Sequence changes in an antibody Fv and their predicted effect on binding a DUF2442 domain-containing protein from Parabacteroides goldsteinii

The target is a DUF2442 domain-containing protein from Parabacteroides goldsteinii, and the binder is an antibody Fv with a heavy chain (HC) and a light chain (LC). Residues are numbered sequentially along each chain as shown.

Target: MILLVTSAEYLGKYSLLCTFNNGEKRKVDLTPLLEYPAYKELADEKEFIRYGVDGTVFWANGADIAPEYLLEHGVEC

Starting binder: VH: QVQLQQSGPGLVKPSQTLSLTCTVAGGSISEDGLGWSWIRQPAGKGLEWIGRIYYDGYTSYNPSLKSRVTISVDTSKNQFSLRLSSVTAEDTAVYYCARTPRRYSPSLKGFYVWGKGTTVTVSS VL: AIRMTQSPSSLSASVGDRVTITCQASQDVVDFLNWYQQKPGKAPKLLIYVADELQTGVPSRFSGSGFGTDFTFTISSLQPEDIATYYCQQGRQRPLTFGQGTKLEIK

Here is the predicted structure of the unmutated complex.
């Protein structure tokens, strides 16, 4: 089964509440990723909120995140 | 410059599979970051996104149709195709192919290239 | 799925009038909101993307605004060639969804 993100809610402070197609939910703090080149522009919160969900979370600047990362590094809630 | 040329039969019998093809002219279907969509419009009604395929083969379908829909790409022919199985009269519509917005670009342009549409009637 | 509701469903206006159409999303779509014009018998044509950016070649009398759930499309001075049905469309999450359309007629 291919793991997919079905929804993502912004919780503030660069954290997303992600729901997956396997029924799981995770609160994911994405701050650690902001120092990497692909995510660096998202440190501007106005850019961080410009995201959508299409199988995973994607941003207007072209960045996205593997669903597996979000599941593995998120906190169960 | 880029044009989408639609082909396929306009009349389909109930329970059969609707099959349409869209050929990309003046550009490459393999261009990185682009997606290729199918959209339909029943007579007197609004637009319904059916699904899309990206250059890497990833597909995304409207959940209302996903059990019956397959979108595929043939890069050697610069074409992408729609198959919709088990059709009924409710599938009667004008079917459009369109270039999907680049989801990775902050300057996304929406569906800015459309085919001319194919009127498909599902009738016995 | 995110439901897109346009108002009004139809309207009639005179050449030179300012025309305003609204689009409301059932959930936050940020600014991933596009506007299309569809003339009878033709495919839709993109006018505005990401809420307020004018597509190349589109006359400046067309404009858009909004963020989140409430969006507005405006024609500053209606022209005879603007007879069409107008649709909004969200691109924030799948399934990509369209408003029901607004039919614009000229008196």
């Amino acid at each position: 089964m291919i793991l997919l993100v079905t929804s993502a809610e912004y919780l503030g402070k660069y954290s997303l509440l992600c729901t997956f197609n396997n029924g799981e939910k995770r609160k994911v703090d994405l701050t650690p990723l902001l120092e990497y080149p692909a995510y660096k522009e998202l440190a501007d919160e106005k850019e961080f909120i410009r995201y959508g969900v299409d199988g995973t979370v994607f941003w207007a600047n072209g960045a996205d995140i593997a669903p597996e990362y979000l599941l593995e590094h998120g906190v169960e809630c | 410059q880029v044009q989408l040329q639609q082909s396929g039969p306009g009349l389909v019998k109930p329970s059969q599979t609707l099959s349409l093809t869209c050929t990309v002219a003046g550009g490459s279907i393999s261009e990185d970051g682009l997606g290729w969509s199918w959209i339909r419009q029943p007579a007197g009604k609004g637009l319904e996104w059916i699904g899309r395929i990206y250059y890497d083969g990833y597909t995304s379908y409207n959940p209302s149709l996903k059990s019956r829909v397959t979108i595929s790409v043939d890069t050697s022919k610069n074409q992408f195709s729609l198959r919709l199985s088990s059709v009924t009269a409710e599938d009667t519509a004008v079917y459009y192919c369109a270039r999907t917005p680049r989801r990775y670009s902050p300057s996304l342009k929406g569906f800015y290239v459309w085919g001319k549409g194919t009127t498909v009637t599902v009738s016995s | 799925a995110i439901r897109m509701t346009q108002s009004p469903s139809s309207l009639s206006a005179s050449v030179g009038d300012r025309v305003t159409i609204t689009c409301q999303a059932s959930q936050d779509v940020v600014d991933f909101l596009n506007w299309y014009q569809q003339k009878p018998g033709k495919a839709p044509k993109l006018l505005i993307y990401v809420a307020d950016e004018l597509q190349t070649g589109v006359p400046s009398r067309f404009s858009g605004s909004g963020f989140g759930t409430d969006f507005t499309f405006t024609i500053s001075s209606l022209q005879p060639e603007d007879i069409a049905t107008y649709y909004c469309q969200q691109g924030r999450q799948r399934p990509l969804t369209f408003g029901q359309g607004t039919k614009l007629e000229i008196k």

Every structure and every effect on binding described here is computed, read from a structure prediction model's view of the interface, and none of it is measured.

The first mutant makes one swap in the starting binder, HC G110K, near the end of the CDR-H3 loop. The G110K variant's predicted grip on the target is tighter than before, so it becomes the current lead. Neither G110 nor K110 makes a steady contact with the target. The change shows up next door, where HC K109 now forms a salt bridge with target D54 and also rests against target D54 and F58. The new lysine therefore seems to act indirectly, perhaps by shifting how the loop settles, though the contacts alone can't prove it.

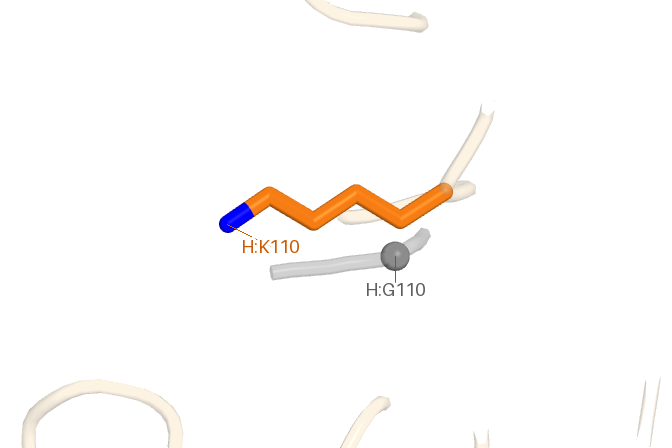
Close-up of HC G110K, with the old side chain in gray and the new one in orange; no target residue is close enough to be drawn. In every panel, a dashed line is a polar contact in that particular model; only those that persist from model to model count as bonds in the text.

The next mutant adds LC D31Y, in CDR-L1, to the current lead. The predicted effect of D31Y on binding is strongly negative, and the lead keeps D31. In the lead, the acidic side chain of LC D31 forms a salt bridge with target R50. With Y31, the model no longer places the residue reliably against the target. A likely reason is charge: tyrosine is neutral and can't replace an acid as the partner of a basic arginine.

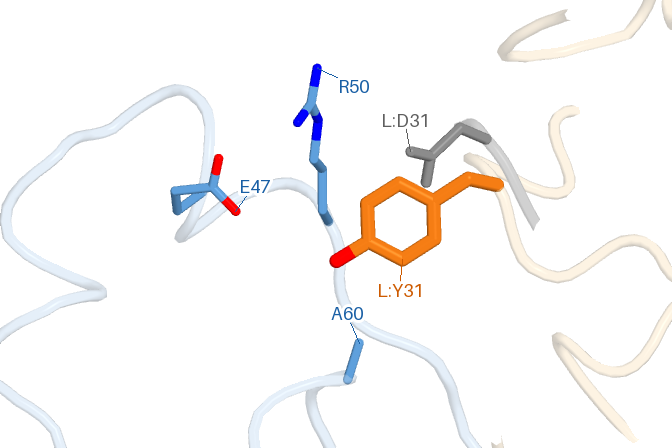
Close-up of LC D31Y, with target residues E47, R50 and A60 drawn.

Three swaps now go in together: HC Y54S in CDR-H2, HC Y104A in CDR-H3 and LC F32Y in CDR-L1. The triple mutant binds the target much worse, probably, and the lead stays as it was. Before the swaps, HC Y54 only grazes target D54, HC Y104 lies against target D64, and LC F32 covers a wider patch made of target R50, Y51, F58 and A60. Afterward, none of the three new residues has a dependable position. Two of the swaps remove large aromatic side chains, which may cost contact area, but this mutant can't show which swap does the damage.

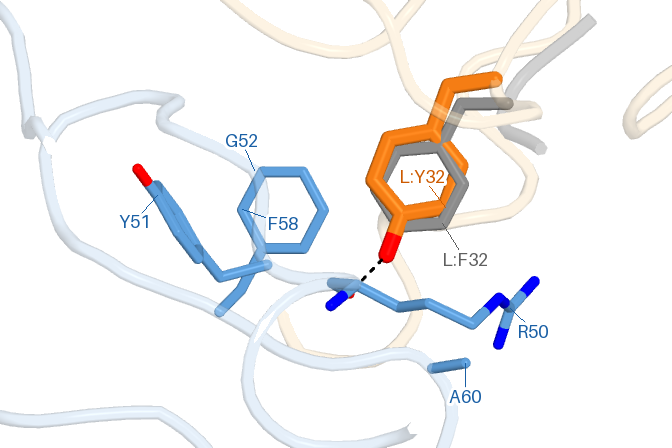
Close-up of LC F32Y, with target residues R50, Y51, G52, F58 and A60 drawn.

The next swap is HC S105R, in the middle of CDR-H3. As for S105R, the binder is predicted to end up binding worse than before, so S105 stays. Neither the serine nor the arginine makes a steady contact with the target, and no other contact changes in a way that accounts for the result. The contacts leave this one unexplained.

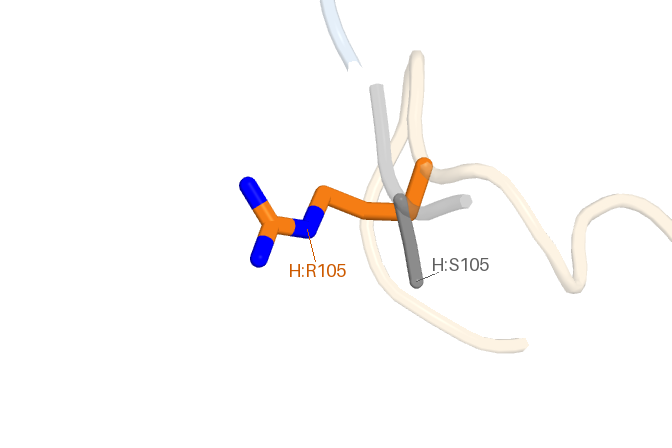
Close-up of HC S105R; no target residue is close enough to be drawn.

LC L96W swaps one hydrophobic residue for a larger, aromatic one at the end of CDR-L3. The L96W variant's predicted grip on the target is much tighter than before, and W96 joins K110 in the current lead. LC L96 has no steady contact with the target, whereas LC W96 lies against target D54. Size offers a plausible explanation: tryptophan is considerably bulkier than leucine and can make a contact that the smaller side chain doesn't.

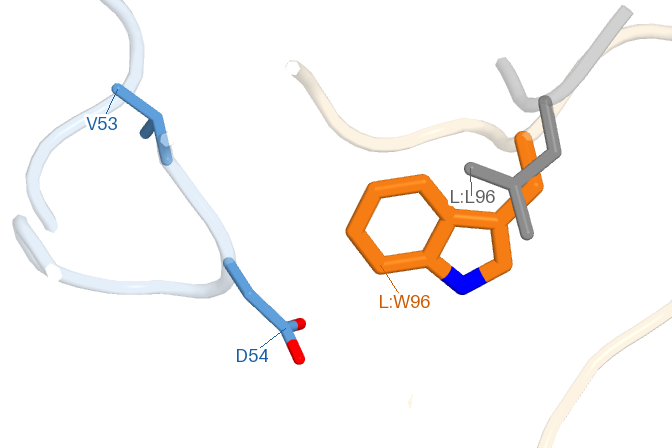
Close-up of LC L96W, with target residues V53 and D54 drawn.

HC S105R now returns, this time on the lead that carries W96. The predicted effect of S105R on binding is negative, and the lead is unchanged. Once again, neither S105 nor R105 makes a steady contact with the target. The result repeats in a changed background, so arginine looks like a poor fit at this position, but the contacts still don't say why.

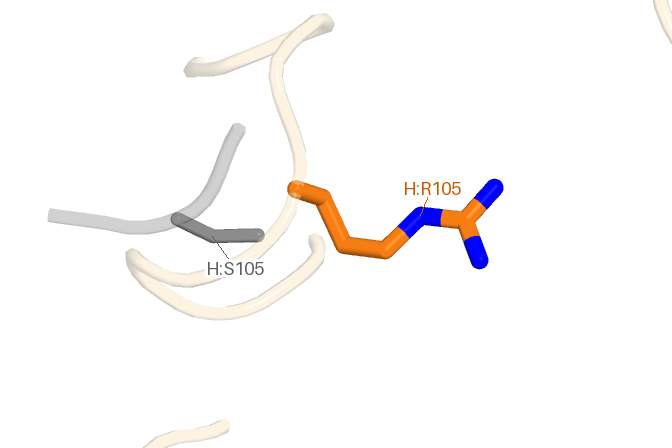
Close-up of HC S105R in the lead carrying W96; no target residue is close enough to be drawn.

Another triple mutant changes CDR-H3 at three places: HC Y104K, HC S107G and HC K109R. It binds the target better, probably, and all three swaps are carried into the current lead. HC Y104 only brushes target G62 and D64, while K104 forms a salt bridge with D64. HC position 107 has no steady contact with the target before or after. HC R109 keeps what K109 had, a salt bridge with target D54 plus contact with D54 and F58, as expected when one basic residue replaces another. The pairing of K104 with D64 is the obvious new feature, but with three swaps arriving together, it can't be given the credit.

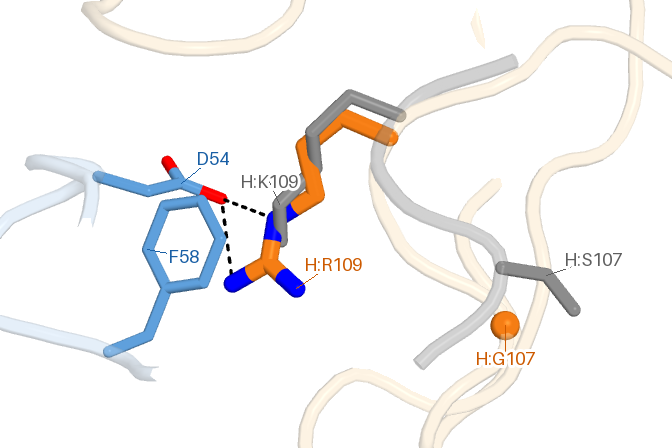
Close-up of HC S107G and HC K109R, with target residues D54 and F58 drawn.

HC R52F takes the next mutant to CDR-H2. As for R52F, the binder is predicted to end up binding much worse than before, and R52 is kept. HC R52 forms a salt bridge with target D54, while F52 makes only slight contact with it. Some contacts appear elsewhere, including a hydrogen bond from HC S60 to target D54, but others fade: HC R109 no longer rests against D54, and LC F32 loses its contact with target F58 and A60. The simplest inference is that a neutral side chain can't supply the charge that D54 pairs with.

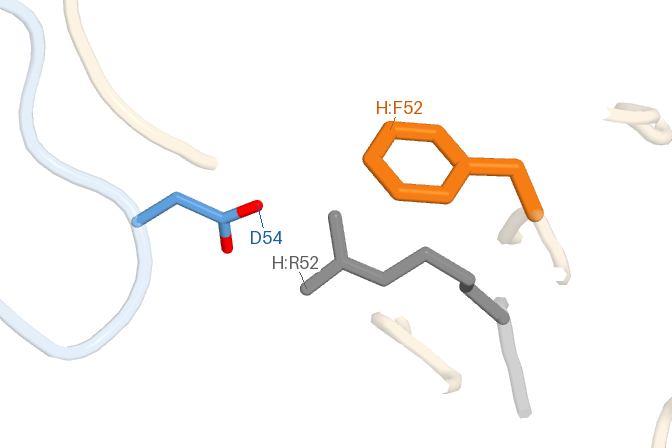
Close-up of HC R52F, with target residue D54 drawn.

The same position is tried with a polar residue, HC R52N. The R52N variant's predicted grip on the target is looser than before, and the arginine stays. HC N52 makes no steady contact with the target, so the salt bridge to D54 is gone. As with phenylalanine, HC R109 stops resting against target D54 and LC F32 moves off target F58 and A60. Asparagine is polar but carries no charge, so this result fits the same explanation, although the predicted loss is smaller than with phenylalanine.

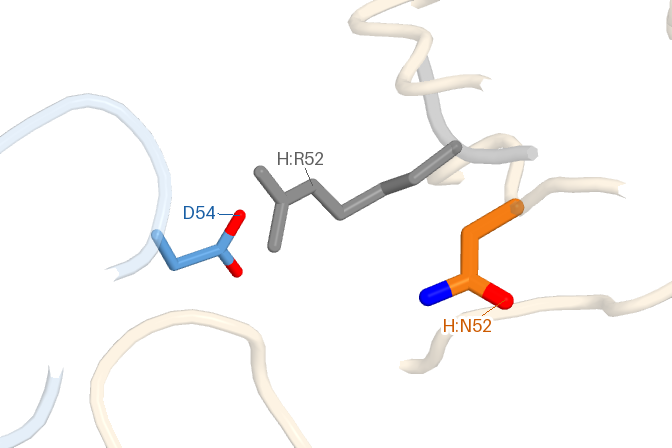
Close-up of HC R52N, with target residue D54 drawn.

HC K104Y puts the original tyrosine back at one CDR-H3 position and leaves the rest of the current lead alone. The predicted effect of K104Y on binding is negative, so K104 remains. The lysine's salt bridge with target D64 gives way to tyrosine lying against the same residue. A bulky aromatic ring may suit this acidic spot less well than lysine's flexible, charged chain. This mutant also isolates one part of the earlier triple swap: with G107 and R109 in place, lysine is predicted to serve better than tyrosine at 104.

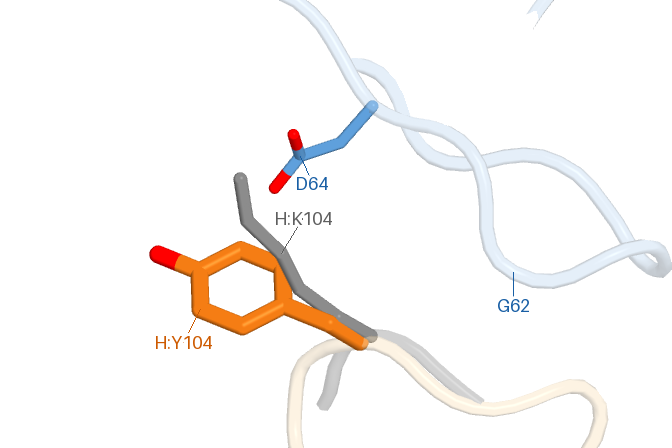
Close-up of HC K104Y, with target residues G62 and D64 drawn.

LC V30Y replaces a compact hydrophobic residue in CDR-L1 with a large aromatic one. The V30Y variant binds the target much worse, probably, and V30 stays. LC V30 sits lightly beside target I49, R50 and Y51. Once tyrosine is there, the model can't assign it a reliable place at the interface. Bulk is the likely problem, since valine is already near three target residues and tyrosine is much larger.

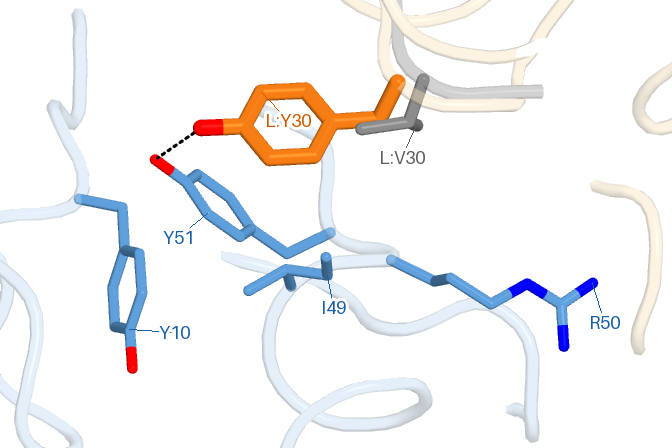
Close-up of LC V30Y, with target residues Y10, I49, R50 and Y51 drawn.

LC R92F, in CDR-L3, trades a long basic side chain for a hydrophobic ring. As for R92F, the binder is predicted to end up binding far worse than before, and R92 is retained. The arginine is one of the busiest residues in the lead. Its side chain hydrogen-bonds to the backbone of target Y51, it has a further hydrogen bond to Y51, and it rests against Y51 and G52. Its own backbone also hydrogen-bonds to the backbone of target V53. The model gives F92 no trustworthy placement. Phenylalanine's side chain can't form hydrogen bonds like these, which probably explains much of the loss.

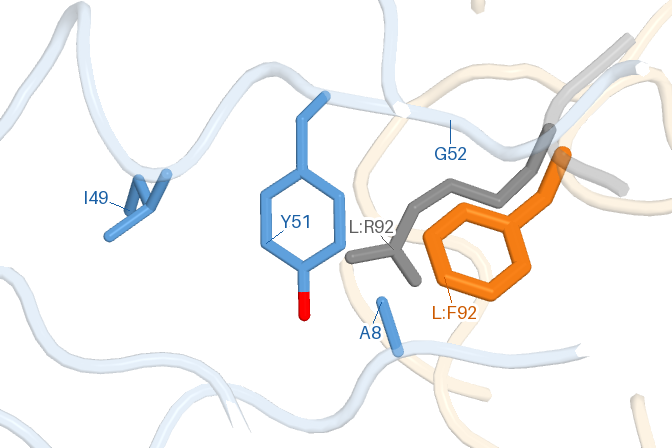
Close-up of LC R92F, with target residues A8, I49, Y51 and G52 drawn.

The next mutant combines HC Y58F in CDR-H2 with LC D31G and LC F32Y in CDR-L1. The triple variant's predicted grip on the target is far looser than before, and none of its swaps is kept. In the lead, HC Y58 barely reaches target L4, LC D31 forms its salt bridge with target R50, and LC F32 spreads over target R50, Y51, G52, F58 and A60. None of the replacements settles into a clear position. Glycine has no side chain to pair with R50, which may contribute, but the three effects can't be separated.

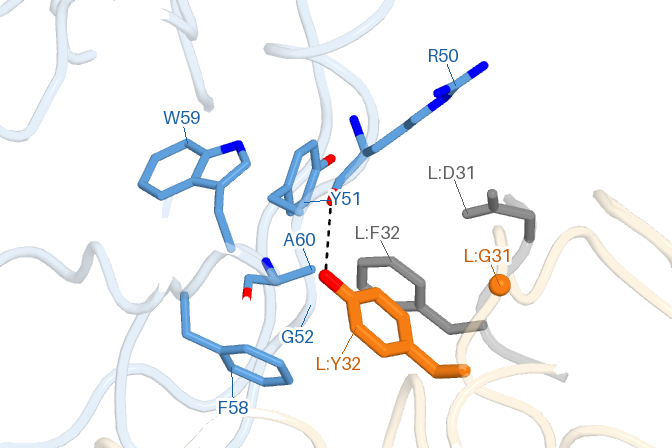
Close-up of LC D31G and LC F32Y, with target residues R50, Y51, G52, F58, W59 and A60 drawn.

HC R109Y in CDR-H3 now comes together with LC D31Q and LC F32S in CDR-L1. The predicted combined effect on binding is strongly negative, and the current lead stands. The swaps touch three substantial contacts at once: HC R109 with target D54 and F58, LC D31 with target R50, and LC F32 with its broad patch. The new residues have no well-defined positions. Two of the swaps remove a charge that takes part in a salt bridge, a reasonable suspect, but the mutant doesn't show how much each swap matters.

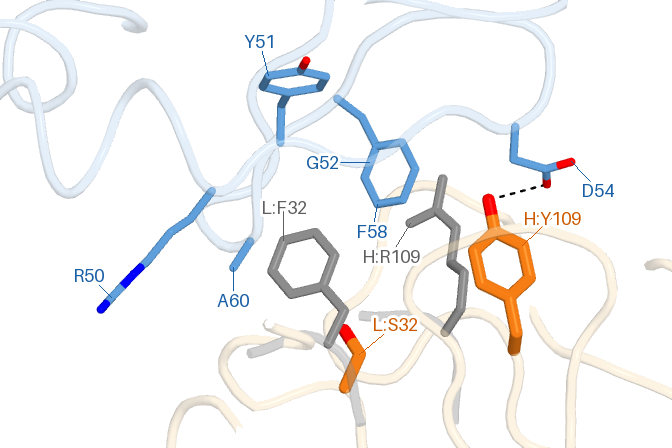
Close-up of HC R109Y and LC F32S, with target residues R50, Y51, G52, D54, F58 and A60 drawn.

LC R92V revisits CDR-L3 with a small hydrophobic residue. The R92V variant binds the target much worse, probably, so the arginine stays again. This time the model does place the new residue, and V92 keeps the backbone-to-backbone hydrogen bond with target V53. What disappears is the rest: the hydrogen bonds to target Y51 and the contact with Y51 and G52. LC V30 comes to rest against target R50, which evidently doesn't make up for it. The comparison suggests that the backbone bond isn't enough on its own and that the polar reach of arginine matters here.

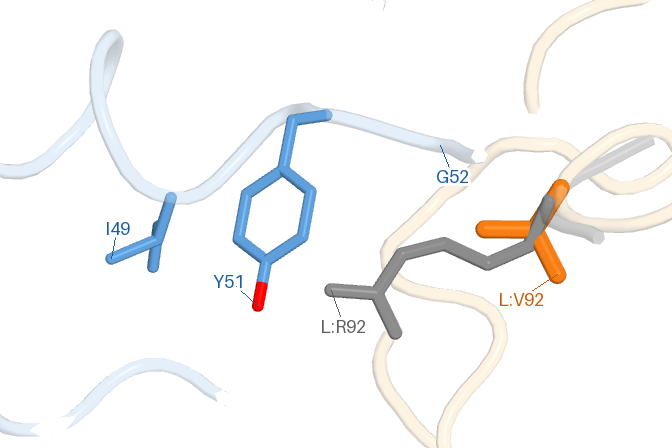
Close-up of LC R92V, with target residues I49, Y51 and G52 drawn.

Three more swaps arrive together: HC K104S and HC P106L in CDR-H3, and LC V30F in CDR-L1. As for this trio, the binder is predicted to end up binding much worse than before, and all three swaps are dropped. In the lead, HC K104 pairs with target D64, HC P106 lightly meets target A60, N61 and G62, and LC V30 lies close to target I49, R50 and Y51. Afterward, none of the three positions is resolved with any assurance. The added bulk of phenylalanine at LC 30 may be part of the trouble, in keeping with V30Y, but this mutant doesn't isolate it.

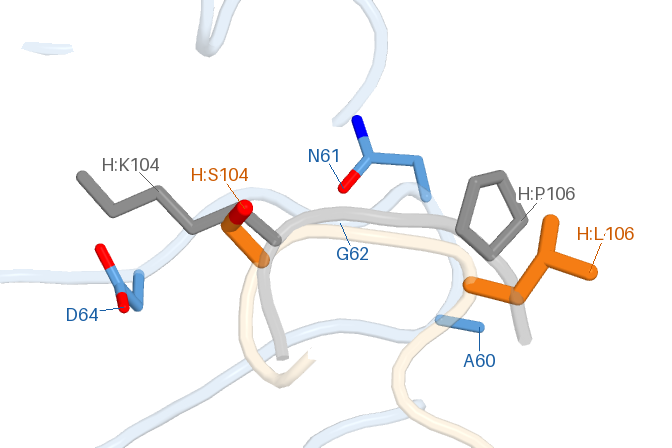
Close-up of HC K104S and HC P106L, with target residues A60, N61, G62 and D64 drawn.

LC G91L changes the residue just before R92 in CDR-L3. The G91L variant's predicted grip on the target is far looser than before, and G91 stays. Position 91 itself hardly changes its dealings with the target, since glycine and leucine both touch F58 only lightly. Its neighbors do change: LC R92 loses contact with target G52, and LC R94 loses its backbone-to-backbone hydrogen bond with target V53. Leucine's extra bulk may disturb the loop that holds these residues in place.

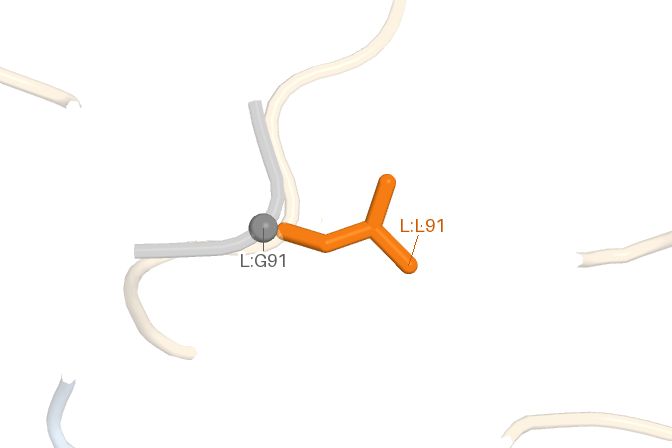
Close-up of LC G91L; no target residue is close enough to be drawn.

HC K104T tests a smaller polar residue in CDR-H3. The predicted effect of K104T on binding is neutral, and the current lead keeps its lysine. The salt bridge with target D64 is gone, and T104 only skims target N61 and G62. Elsewhere, LC R92 no longer rests against target G52. The salt bridge at 104 therefore doesn't appear essential to the predicted binding, and tyrosine's poorer showing there may owe more to its bulky ring than to its missing charge.

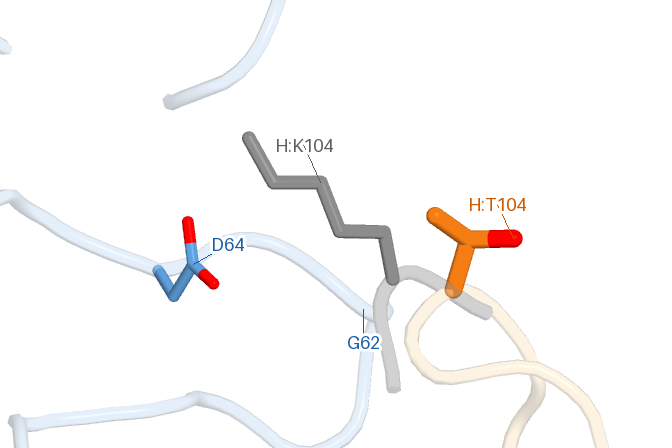
Close-up of HC K104T, with target residues G62 and D64 drawn.

The best design overall is the lead that has stood since the CDR-H3 triple swap. It carries HC Y104K, S107G, K109R and G110K together with LC L96W, and it is predicted to bind far better than the starting binder.

Final binder: VH: QVQLQQSGPGLVKPSQTLSLTCTVAGGSISEDGLGWSWIRQPAGKGLEWIGRIYYDGYTSYNPSLKSRVTISVDTSKNQFSLRLSSVTAEDTAVYYCARTPRRKSPGLRKFYVWGKGTTVTVSS VL: AIRMTQSPSSLSASVGDRVTITCQASQDVVDFLNWYQQKPGKAPKLLIYVADELQTGVPSRFSGSGFGTDFTFTISSLQPEDIATYYCQQGRQRPWTFGQGTKLEIK

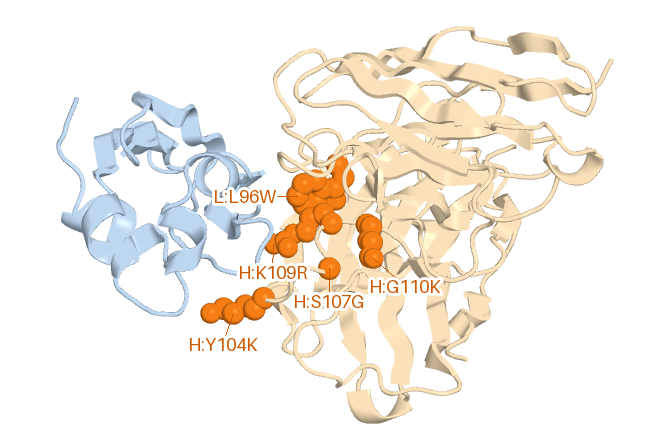
The whole final complex, with the target in pale blue, the binder in pale orange and the side chains that differ from the start shown as orange spheres.

What the predictions favor on this target is, first, positive charge around D54. In the final model, HC R52, HC R109 and LC R94 all form salt bridges with it, and LC W96 lies against it. At HC 52, arginine outperforms both phenylalanine and asparagine. At HC 109, lysine and arginine make the same contacts, while tyrosine appears only in a failed combination. LC R94 is never varied, so its importance is inferred from contacts alone. At LC 96, the large tryptophan is clearly favored over leucine.

Target R50 wants the opposite charge. LC D31 supplies it, and tyrosine there is predicted to be very costly; glycine and glutamine also fare badly, but only alongside other swaps. Next to it, LC F32 covers the broadest patch of the target, and keeping it is the cautious choice, since tyrosine and serine are tried there only in combinations.

Along target Y51 to V53, LC 92 needs arginine, whose side chain bonds to Y51 in ways that phenylalanine and valine can't match. LC 91 is best left as glycine, and LC 30 as compact valine.

HC 104 is more forgiving: lysine and threonine are predicted to do about equally well, and tyrosine less well. Lysine at HC 110 helps without touching the target, and arginine at HC 105 hurts without touching it, so residues away from the contact surface deserve attention too. The main things to avoid are neutral replacements for the charged residues facing D54 and R50, and extra bulk at LC 30 and LC 91.